Student: The target is a bacterial DUF5619 domain-containing protein: MKEIEIHTESAPDDYHAAQQIADEIAEKELGEFMLLSWYDKDRDFEAPQHSSECHLDSAIPGYVDYGHNHGAILKIDIDYGRFVYFYRGLDDTQDNEHIFDI

The starting nanobody is: QVQLQESGGGLVQAGGSLRLSCAASERTSSIKVMGWFRQGPGKEREFAAAITWRGGSTYYADSVKGRFTISRDNDKNTVYLQMNSLKPDDTAVYYCAASRRPLSVLLSSEEEYDYWGQGTQVTVSS

The predicted pose of the binder on its target:
């Protein structure tokens, strides 16, 4: 899995602004892509699943585990873990059944 | 702005088939995902199916897998929902929806969709 770290000079206002930066990179890296999971440190919020206790567990955070188990091939980390996004490509795989278990 | 117009709804007997169409107006180049939602009597609107505009990848709710098929015709700016083996529980108003956002695992959430049609009624009788 490829990991890209972005350190912004002007911090994004929120998760949505940061996602626009991450999505542009994901399109360049993967072409057609799917956003699998993400974390917003400002709100201590992860997706899929919101405000889960998984963040407080000593085990792997839920959004990281979800990304890995659903075929993530790209991780984009904005501002030292402030906003983290996991992506997969859509070019060579058509197995989409696990996506609807959310 | 994009306007979505559904057609093809109607009354059909259980076990029958129906094909819904949703025509998008102009400027579909900004559309990334199109889908279908449905709202049964006294129920909340729920996701049925979605398709990516560029790659044509398809996604279905468990309740319709194997019975419904979503497809698209990019030249006509139209998405289709072929509904087979219809059940009375499939009775609903069916809504076409479109999103300018890239595909995400939240594709089943209404909040991910920017444009909505007016809906077309599908009634499945026994």
């Amino acid at each position: 899995m490829k990991e890209i770290e972005i350190h912004t000079e002007s911090a994004p206002d929120d998760y949505h602004a940061a996602q626009q930066i991450a999505d542009e990179i994901a399109e360049k890296e993967l072409g057609e892509f799917m956003l699998l999971s993400w974390y917003d440190k400002d709100r201590d919020f992860e997706a899929p699943q919101h405000s889960s206790e998984c963040h407080l567990d000593s085990a792997i955070p839920g959004y990281v585990d979800y990304g890995h188990n659903h075929g993530a091939i790209l991780k984009i980390d904005i501002d030292y873990g402030r906003f983290v996004y996991f992506y997969r490509g859509l070019d060579d795989t058509q197995d989409n059944e696990h996506i609807f278990d959310i | 702005q994009v306007q979505l117009q559904e057609s093809g709804g109607g009354l059909v007997q259980a076990g029958g088939s129906l094909r819904l169409s949703c025509a998008a107006s102009e400027r579909t180049s900004s559309i990334k995902v199109m889908g279908w939602f449905r709202q049964g009597p006294g129920k909340e609107r729920e996701f049925a199916a979605a398709i990516t505009w560029r790659g044509g990848s398809t996604y279905y709710a468990d309740s319709v897998k194997g019975r419904f098929t979503i497809s698209r015709d990019n030249d006509k700016n139209t998405v289709y929902l072929q509904m087979n083996s219809l059940k009375p529980d499939d009775t609903a108003v069916y809504y076409c929806a479109a999103s300018r956002r890239p595909l995400s695992v939240l594709l089943s959430s209404e909040e991910e969709y920017d444009y909505w049609g007016q809906g077309t009624q599908v009634t499945v009788s026994s």

Tutor: Every structure and outcome here comes from computer prediction, and none from measurement.

Student: Numbering sequentially along each chain, the binder's Pro102, in CDR3, rests against target Asp23 and Phe33. What does Pro102 to Phe do?

Tutor: Predicted binding is reduced, and the nanobody cannot be placed reliably. The starting loop may depend on proline's rigidity.

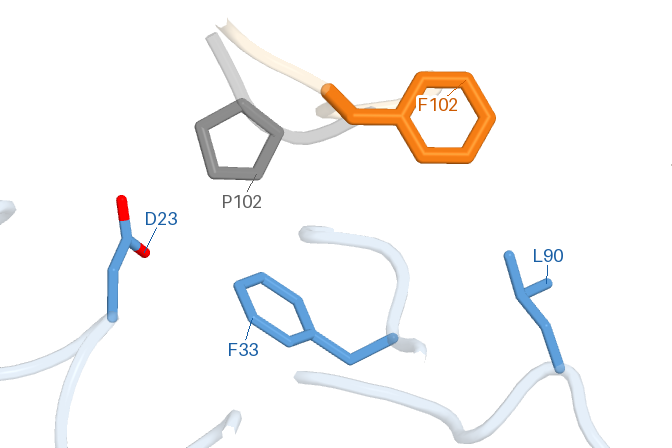
Pro102 to Phe, with the old side chain gray, the new one orange, and target Asp23, Phe33 and Leu90 blue. Dashes in these pictures mark polar contacts in a single prediction; a bond that most other predictions lack is treated as absent in the text.

Student: In CDR2, Thr52 and the backbone of Gly55 both hydrogen-bond to target Glu32. What about Thr52 to Ser with Gly55 to Leu?

Tutor: That mutant underperforms in silico, with no dependable binding mode. The loop may need glycine's flexibility, though the swaps aren't separated.

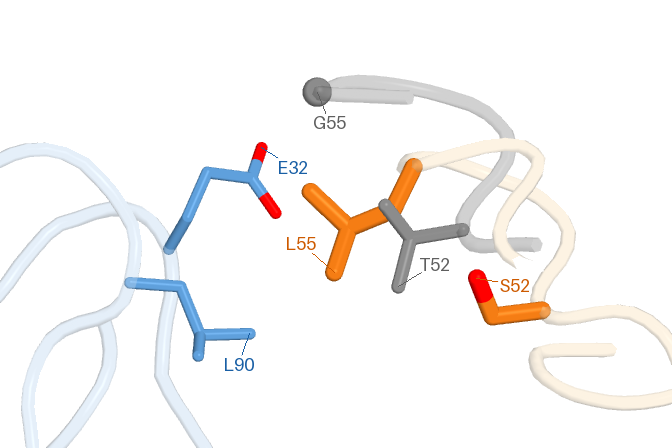
Gly55 to Leu and Thr52 to Ser, beside target Glu32 and Leu90.

Student: Take Arg54 to Glu, Thr58 to Gly and Leu106 to Ile. Arg54 grazes target Glu27, Gly31 and Glu32, Thr58 brushes Asn96, and Leu106 lies against Trp38.

Tutor: It is a poorer predicted binder, and its placement is uncertain. A glutamate near two target glutamates could be repelled, but either other swap might contribute.

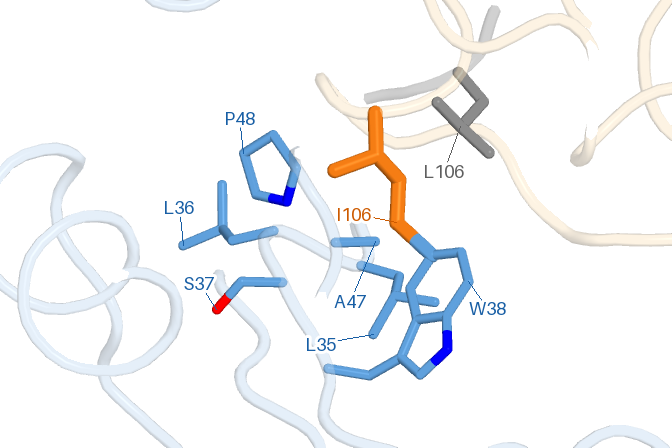
Leu106 to Ile, near target Leu35, Trp38 and Pro48.

Student: And Thr52 to Ile, Ser57 to Asp and Pro102 to Arg? Thr52 bonds to target Glu32, Ser57 skims Asn96, and Pro102 meets Asp23 and Phe33.

Tutor: The set is computed to be unfavorable, so the starting design remains the baseline. No clear complex emerges. Isoleucine lacks threonine's hydrogen-bonding hydroxyl, which is one possible cost.

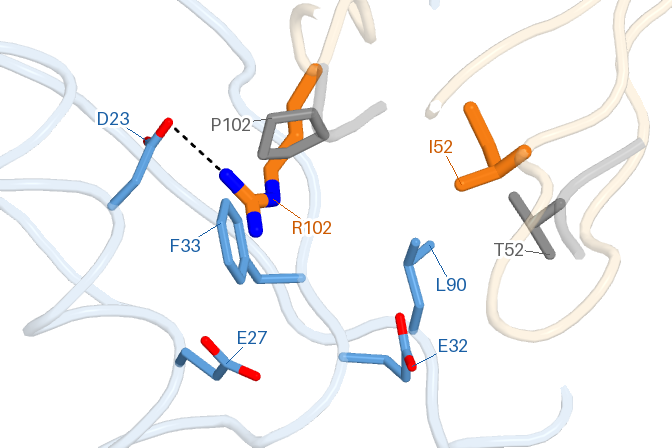
Pro102 to Arg and Thr52 to Ile, with target Asp23, Glu32 and Phe33.

Student: What of Arg54 to Ser, Leu107 to Phe and Ser109 to Gln? Arg54 has those glancing contacts, Leu107 touches target Phe100, and Ser109 has no lasting partner.

Tutor: This mutant outperforms in silico and becomes the baseline. The binder shifts, bringing its Phe107 and Tyr59 onto target Met34, while Tyr59 leaves target Phe100 and binder Val105 leaves target Ile102. Ser54 and Gln109 make no stable contact. Aromatic rings pair well with methionine, which may help, but no swap can be credited alone.

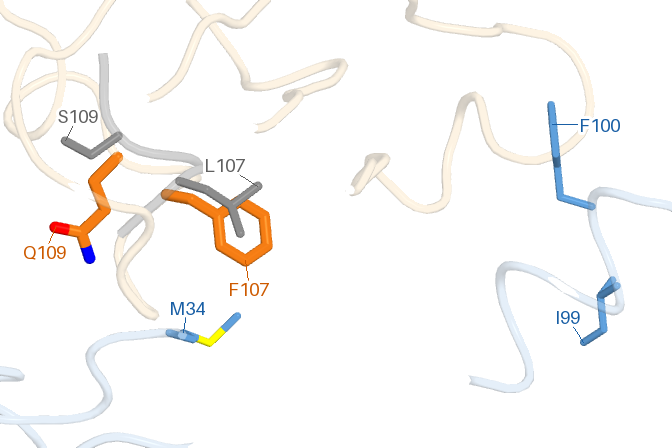
Leu107 to Phe and Ser109 to Gln, with target Met34, Ile99 and Phe100.

Student: Binder Ser108 has no consistent contact. How does Ser108 to Arg fare?

Tutor: Predicted binding is improved, and the swap is kept. With another shift, Arg108 lies against target Phe100 and hydrogen-bonds to its backbone, and binder Phe107 reaches Phe100 too. Arginine's length probably spans a gap that serine cannot.

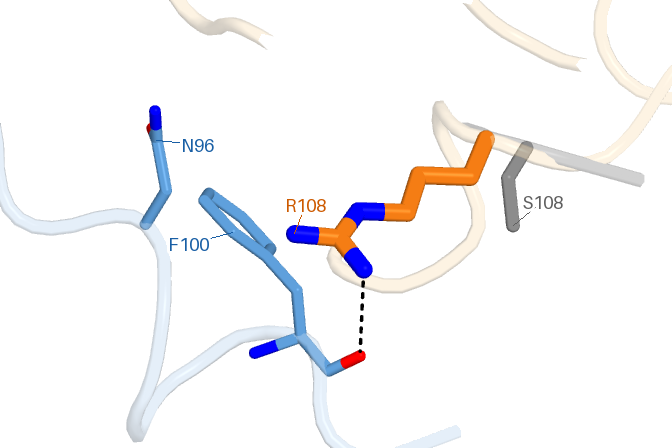
Ser108 to Arg, with target Asn96 and Phe100.

Student: Pro102 now touches target Phe33, and Ser104 touches Leu35. What happens with Pro102 to Phe plus Ser104 to Thr?

Tutor: It is a far better predicted binder, and both swaps enter the baseline. Phe102 spreads across target Asp23, Glu27 and Phe33, Thr104 meets Leu35 and Trp38, and binder Val105 gains Met34. The ring and the extra methyl plausibly cover more nonpolar surface. Since Phe102 alone is unfavorable in the starting design, its effect seems to depend on Thr104 or the intervening swaps.

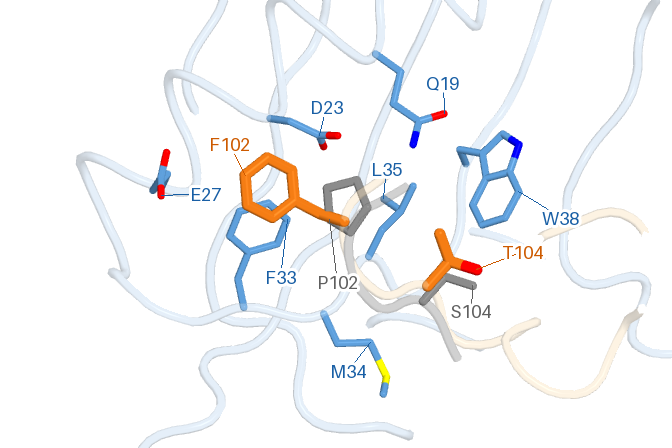
Pro102 to Phe and Ser104 to Thr, with target Asp23, Glu27, Phe33, Leu35 and Trp38.

Student: Consider Thr52 to Ile, Leu106 to Phe and Phe107 to Leu. Thr52 now only grazes target Glu32, Leu106 sits on Trp38 and Pro48, and Phe107 on Met34 and Phe100.

Tutor: That is far inferior by the score, with no trustworthy arrangement. A ring at 106 might crowd target Trp38, while removing the one at 107 might loosen the packing.

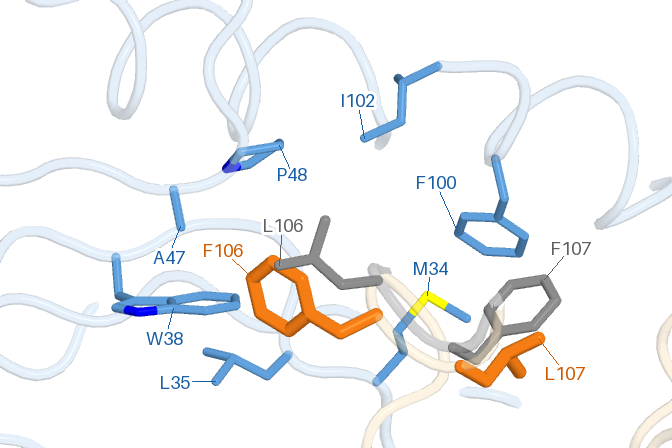
Leu106 to Phe and Phe107 to Leu, with target Met34, Trp38, Pro48 and Phe100.

Student: How about Tyr59 to Asn, Leu103 to Pro and Val105 to Pro? Tyr59 hydrogen-bonds to target Asn96 and touches Phe100. Leu103 contacts target Met34, Val105 contacts Met34, Leu36, Pro48, Tyr66 and Phe100, and both pair backbone to backbone with Leu35.

Tutor: Predicted binding is greatly reduced. In a shifted complex, Asn59 bonds to the backbone of target Phe100, and Pro103 keeps the Leu35 bond, but Pro105 loses it. Binder Leu106 leaves target Trp38 and Pro48. Proline has no amide hydrogen to donate, so it likely disrupts strand pairing at 105. A new salt bridge from binder Lys32 to target Glu27 apparently cannot compensate.

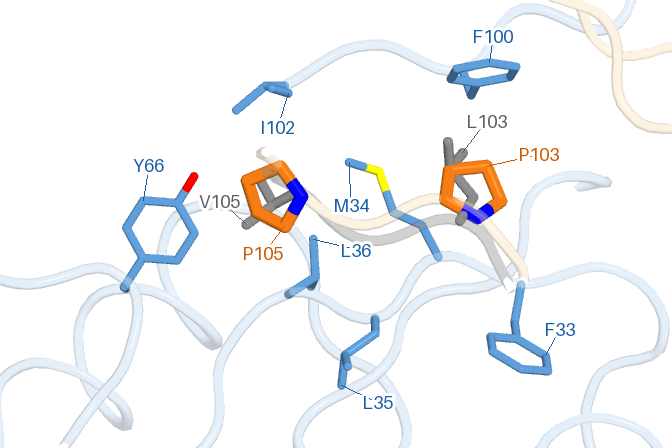
Val105 to Pro and Leu103 to Pro, along target Met34, Leu35 and Leu36.

Student: What about Tyr59 to Leu alone, replacing that tyrosine against target Asn96 and Phe100?

Tutor: It underperforms heavily in silico. The nanobody sits differently, with Leu59 touching Phe100. Losing the Asn96 hydrogen bond may matter in this baseline.

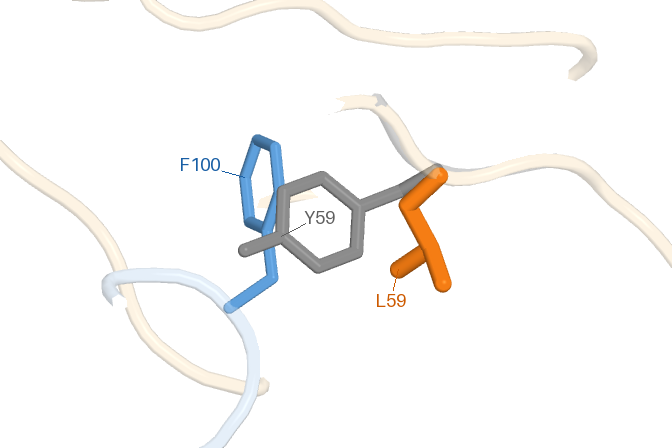
Tyr59 to Leu, beside target Phe100.

Student: And Phe102 to Ala with Thr104 to Met? Phe102 covers target Asp23, Glu27 and Phe33, and Thr104 covers Leu35 and Trp38.

Tutor: The pair is computed to be strongly unfavorable, and no reliable complex emerges. Alanine probably covers too little, and methionine may fit less neatly than compact threonine.

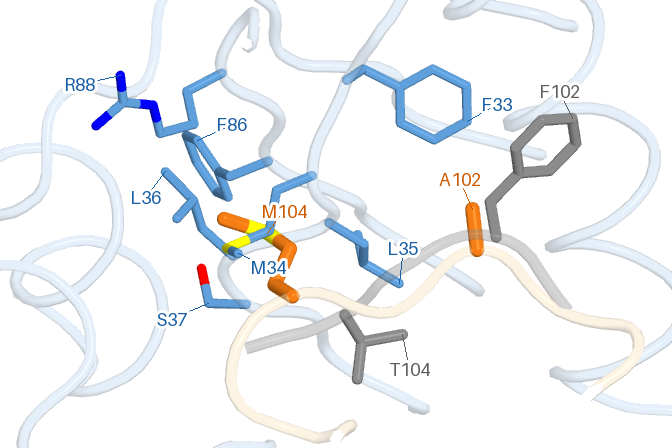
Thr104 to Met and Phe102 to Ala, with target Phe33, Met34 and Leu35.

Student: What comes of Gly55 to Ser, Leu103 to Ile and Leu106 to Phe? Gly55 bonds to target Glu32, Leu103 touches Met34 and pairs with Leu35, and Leu106 rests on Trp38 and Pro48.

Tutor: By the score it is far inferior, and its orientation is unresolved. Losing glycine, branching near the paired backbone or adding bulk beside Trp38 could each be responsible.

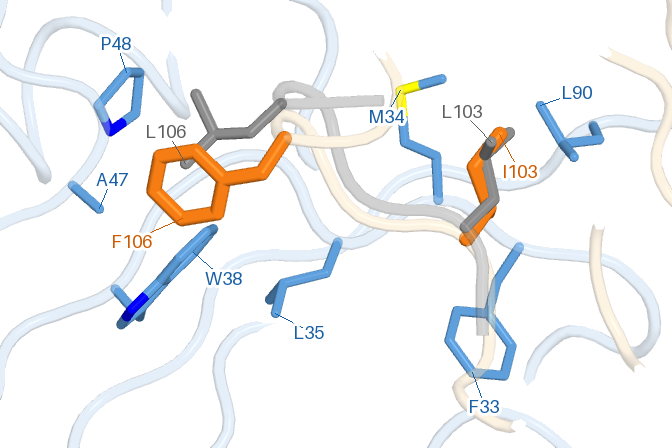
Leu106 to Phe and Leu103 to Ile, with target Met34, Leu35, Trp38 and Pro48.

Student: Suppose the swaps are Thr52 to Arg, Gly55 to Lys and Val105 to Tyr. Thr52 brushes target Glu32, Gly55 bonds to it, and Val105 pairs with Leu35 amid Leu36, Tyr66 and their neighbors.

Tutor: This is a much poorer predicted binder, without a settled position. Positive charges near Glu32 look attractive, but tyrosine may be too bulky for valine's niche, and the loop may miss its glycine.

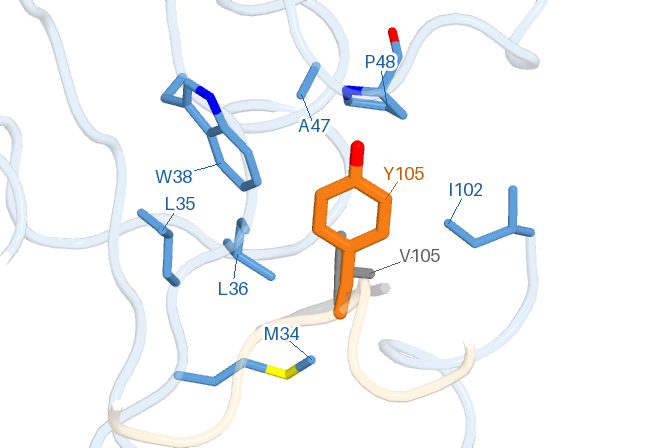
Val105 to Tyr, among target Met34, Leu35, Leu36 and Pro48.

Student: What about Tyr59 to Leu with Arg100 to Lys and Glu111 to Asp? Tyr59 meets target Asn96 and Phe100, while the two CDR3 residues have no persistent contact.

Tutor: The mutant is superior by the score and becomes the baseline. The binder shifts, setting Leu59 against target Met34 and its Ser57 against target Leu90. Leu59 alone is strongly unfavorable, so one or both companion swaps seem to matter, though the contacts don't explain how.

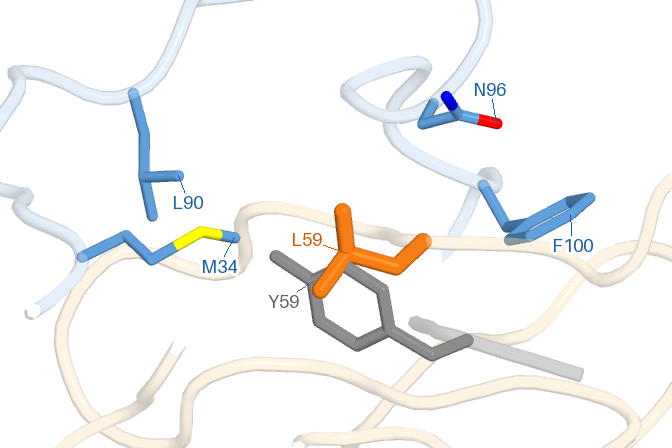
Tyr59 to Leu, with target Met34, Leu90, Asn96 and Phe100.

Student: Thr104 now rests on target Leu35. How does Thr104 to Glu do?

Tutor: Predicted binding is sharply reduced, leaving no credible placement. A longer, charged side chain probably suits this nonpolar strand poorly.

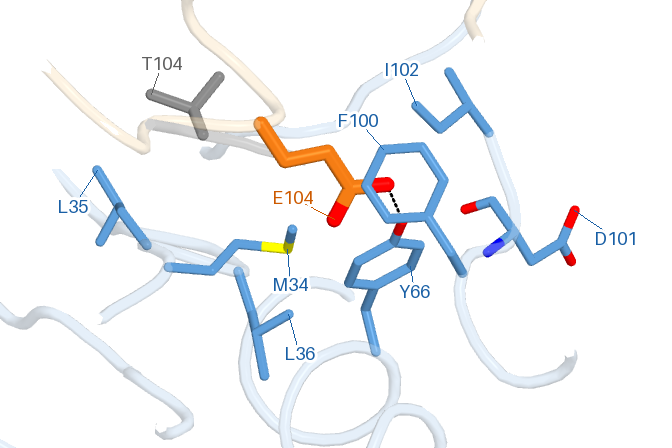
Thr104 to Glu, near target Met34, Leu35 and Leu36.

Student: And Phe102 to Met with Leu106 to Ile? Phe102 lies across target Asp23, Glu27 and Phe33, and Leu106 against Trp38 and Pro48.

Tutor: It underperforms greatly in silico, with uncertain geometry. Both replacements stay hydrophobic, so shape probably matters at one or both positions.

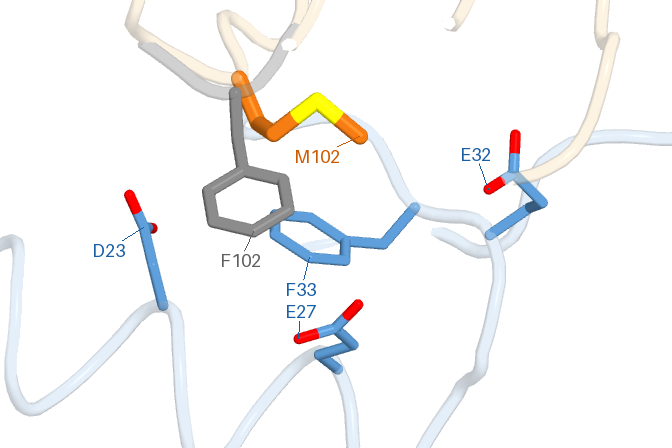
Phe102 to Met, with target Asp23, Glu27 and Phe33.

Student: Which design is best overall?

Tutor: The one carrying Ser54, Leu59, Lys100, Phe102, Thr104, Phe107, Arg108, Gln109 and Asp111. It is a far better predicted binder than the start, with a confidently modelled interface: QVQLQESGGGLVQAGGSLRLSCAASERTSSIKVMGWFRQGPGKEREFAAAITWSGGSTLYADSVKGRFTISRDNDKNTVYLQMNSLKPDDTAVYYCAASKRFLTVLFRQEDEYDYWGQGTQVTVSS

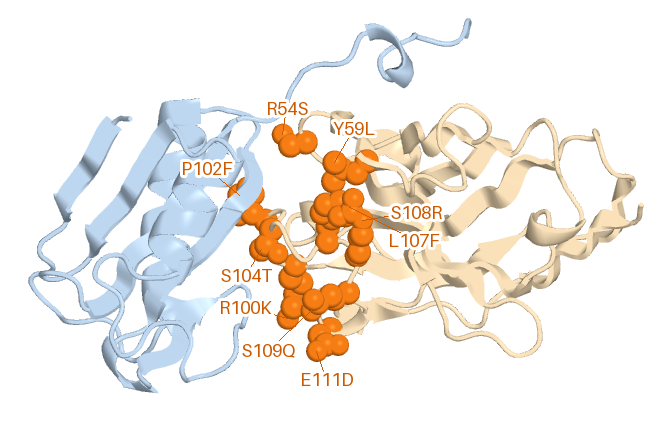
The final complex, with the target pale blue, the binder pale orange and the changed side chains as orange spheres.

Student: What does this target want from a binder?

Tutor: The predictions favor a largely nonpolar CDR3 along the target's strand, with binder Leu103 and Val105 pairing backbone to backbone with target Leu35, and compact Thr104 resting on it. In that setting they favor Phe102 over target Phe33 and the nearby helix, Leu106 on target Trp38 and Pro48, and Phe107 and Leu59 on target Met34. In CDR2, small Thr52, Gly55 and Ser57 hydrogen-bond to target Glu32. Arg108 helps when introduced, though its contact doesn't persist in the final model.

They disfavor glutamate at 104 and, judging only from combined swaps, proline or tyrosine at 105 and replacements of Thr52, Gly55, Leu103 or Leu106. Phe102 and Leu59 are favored only alongside other changes, so each swap needs judging in its own baseline.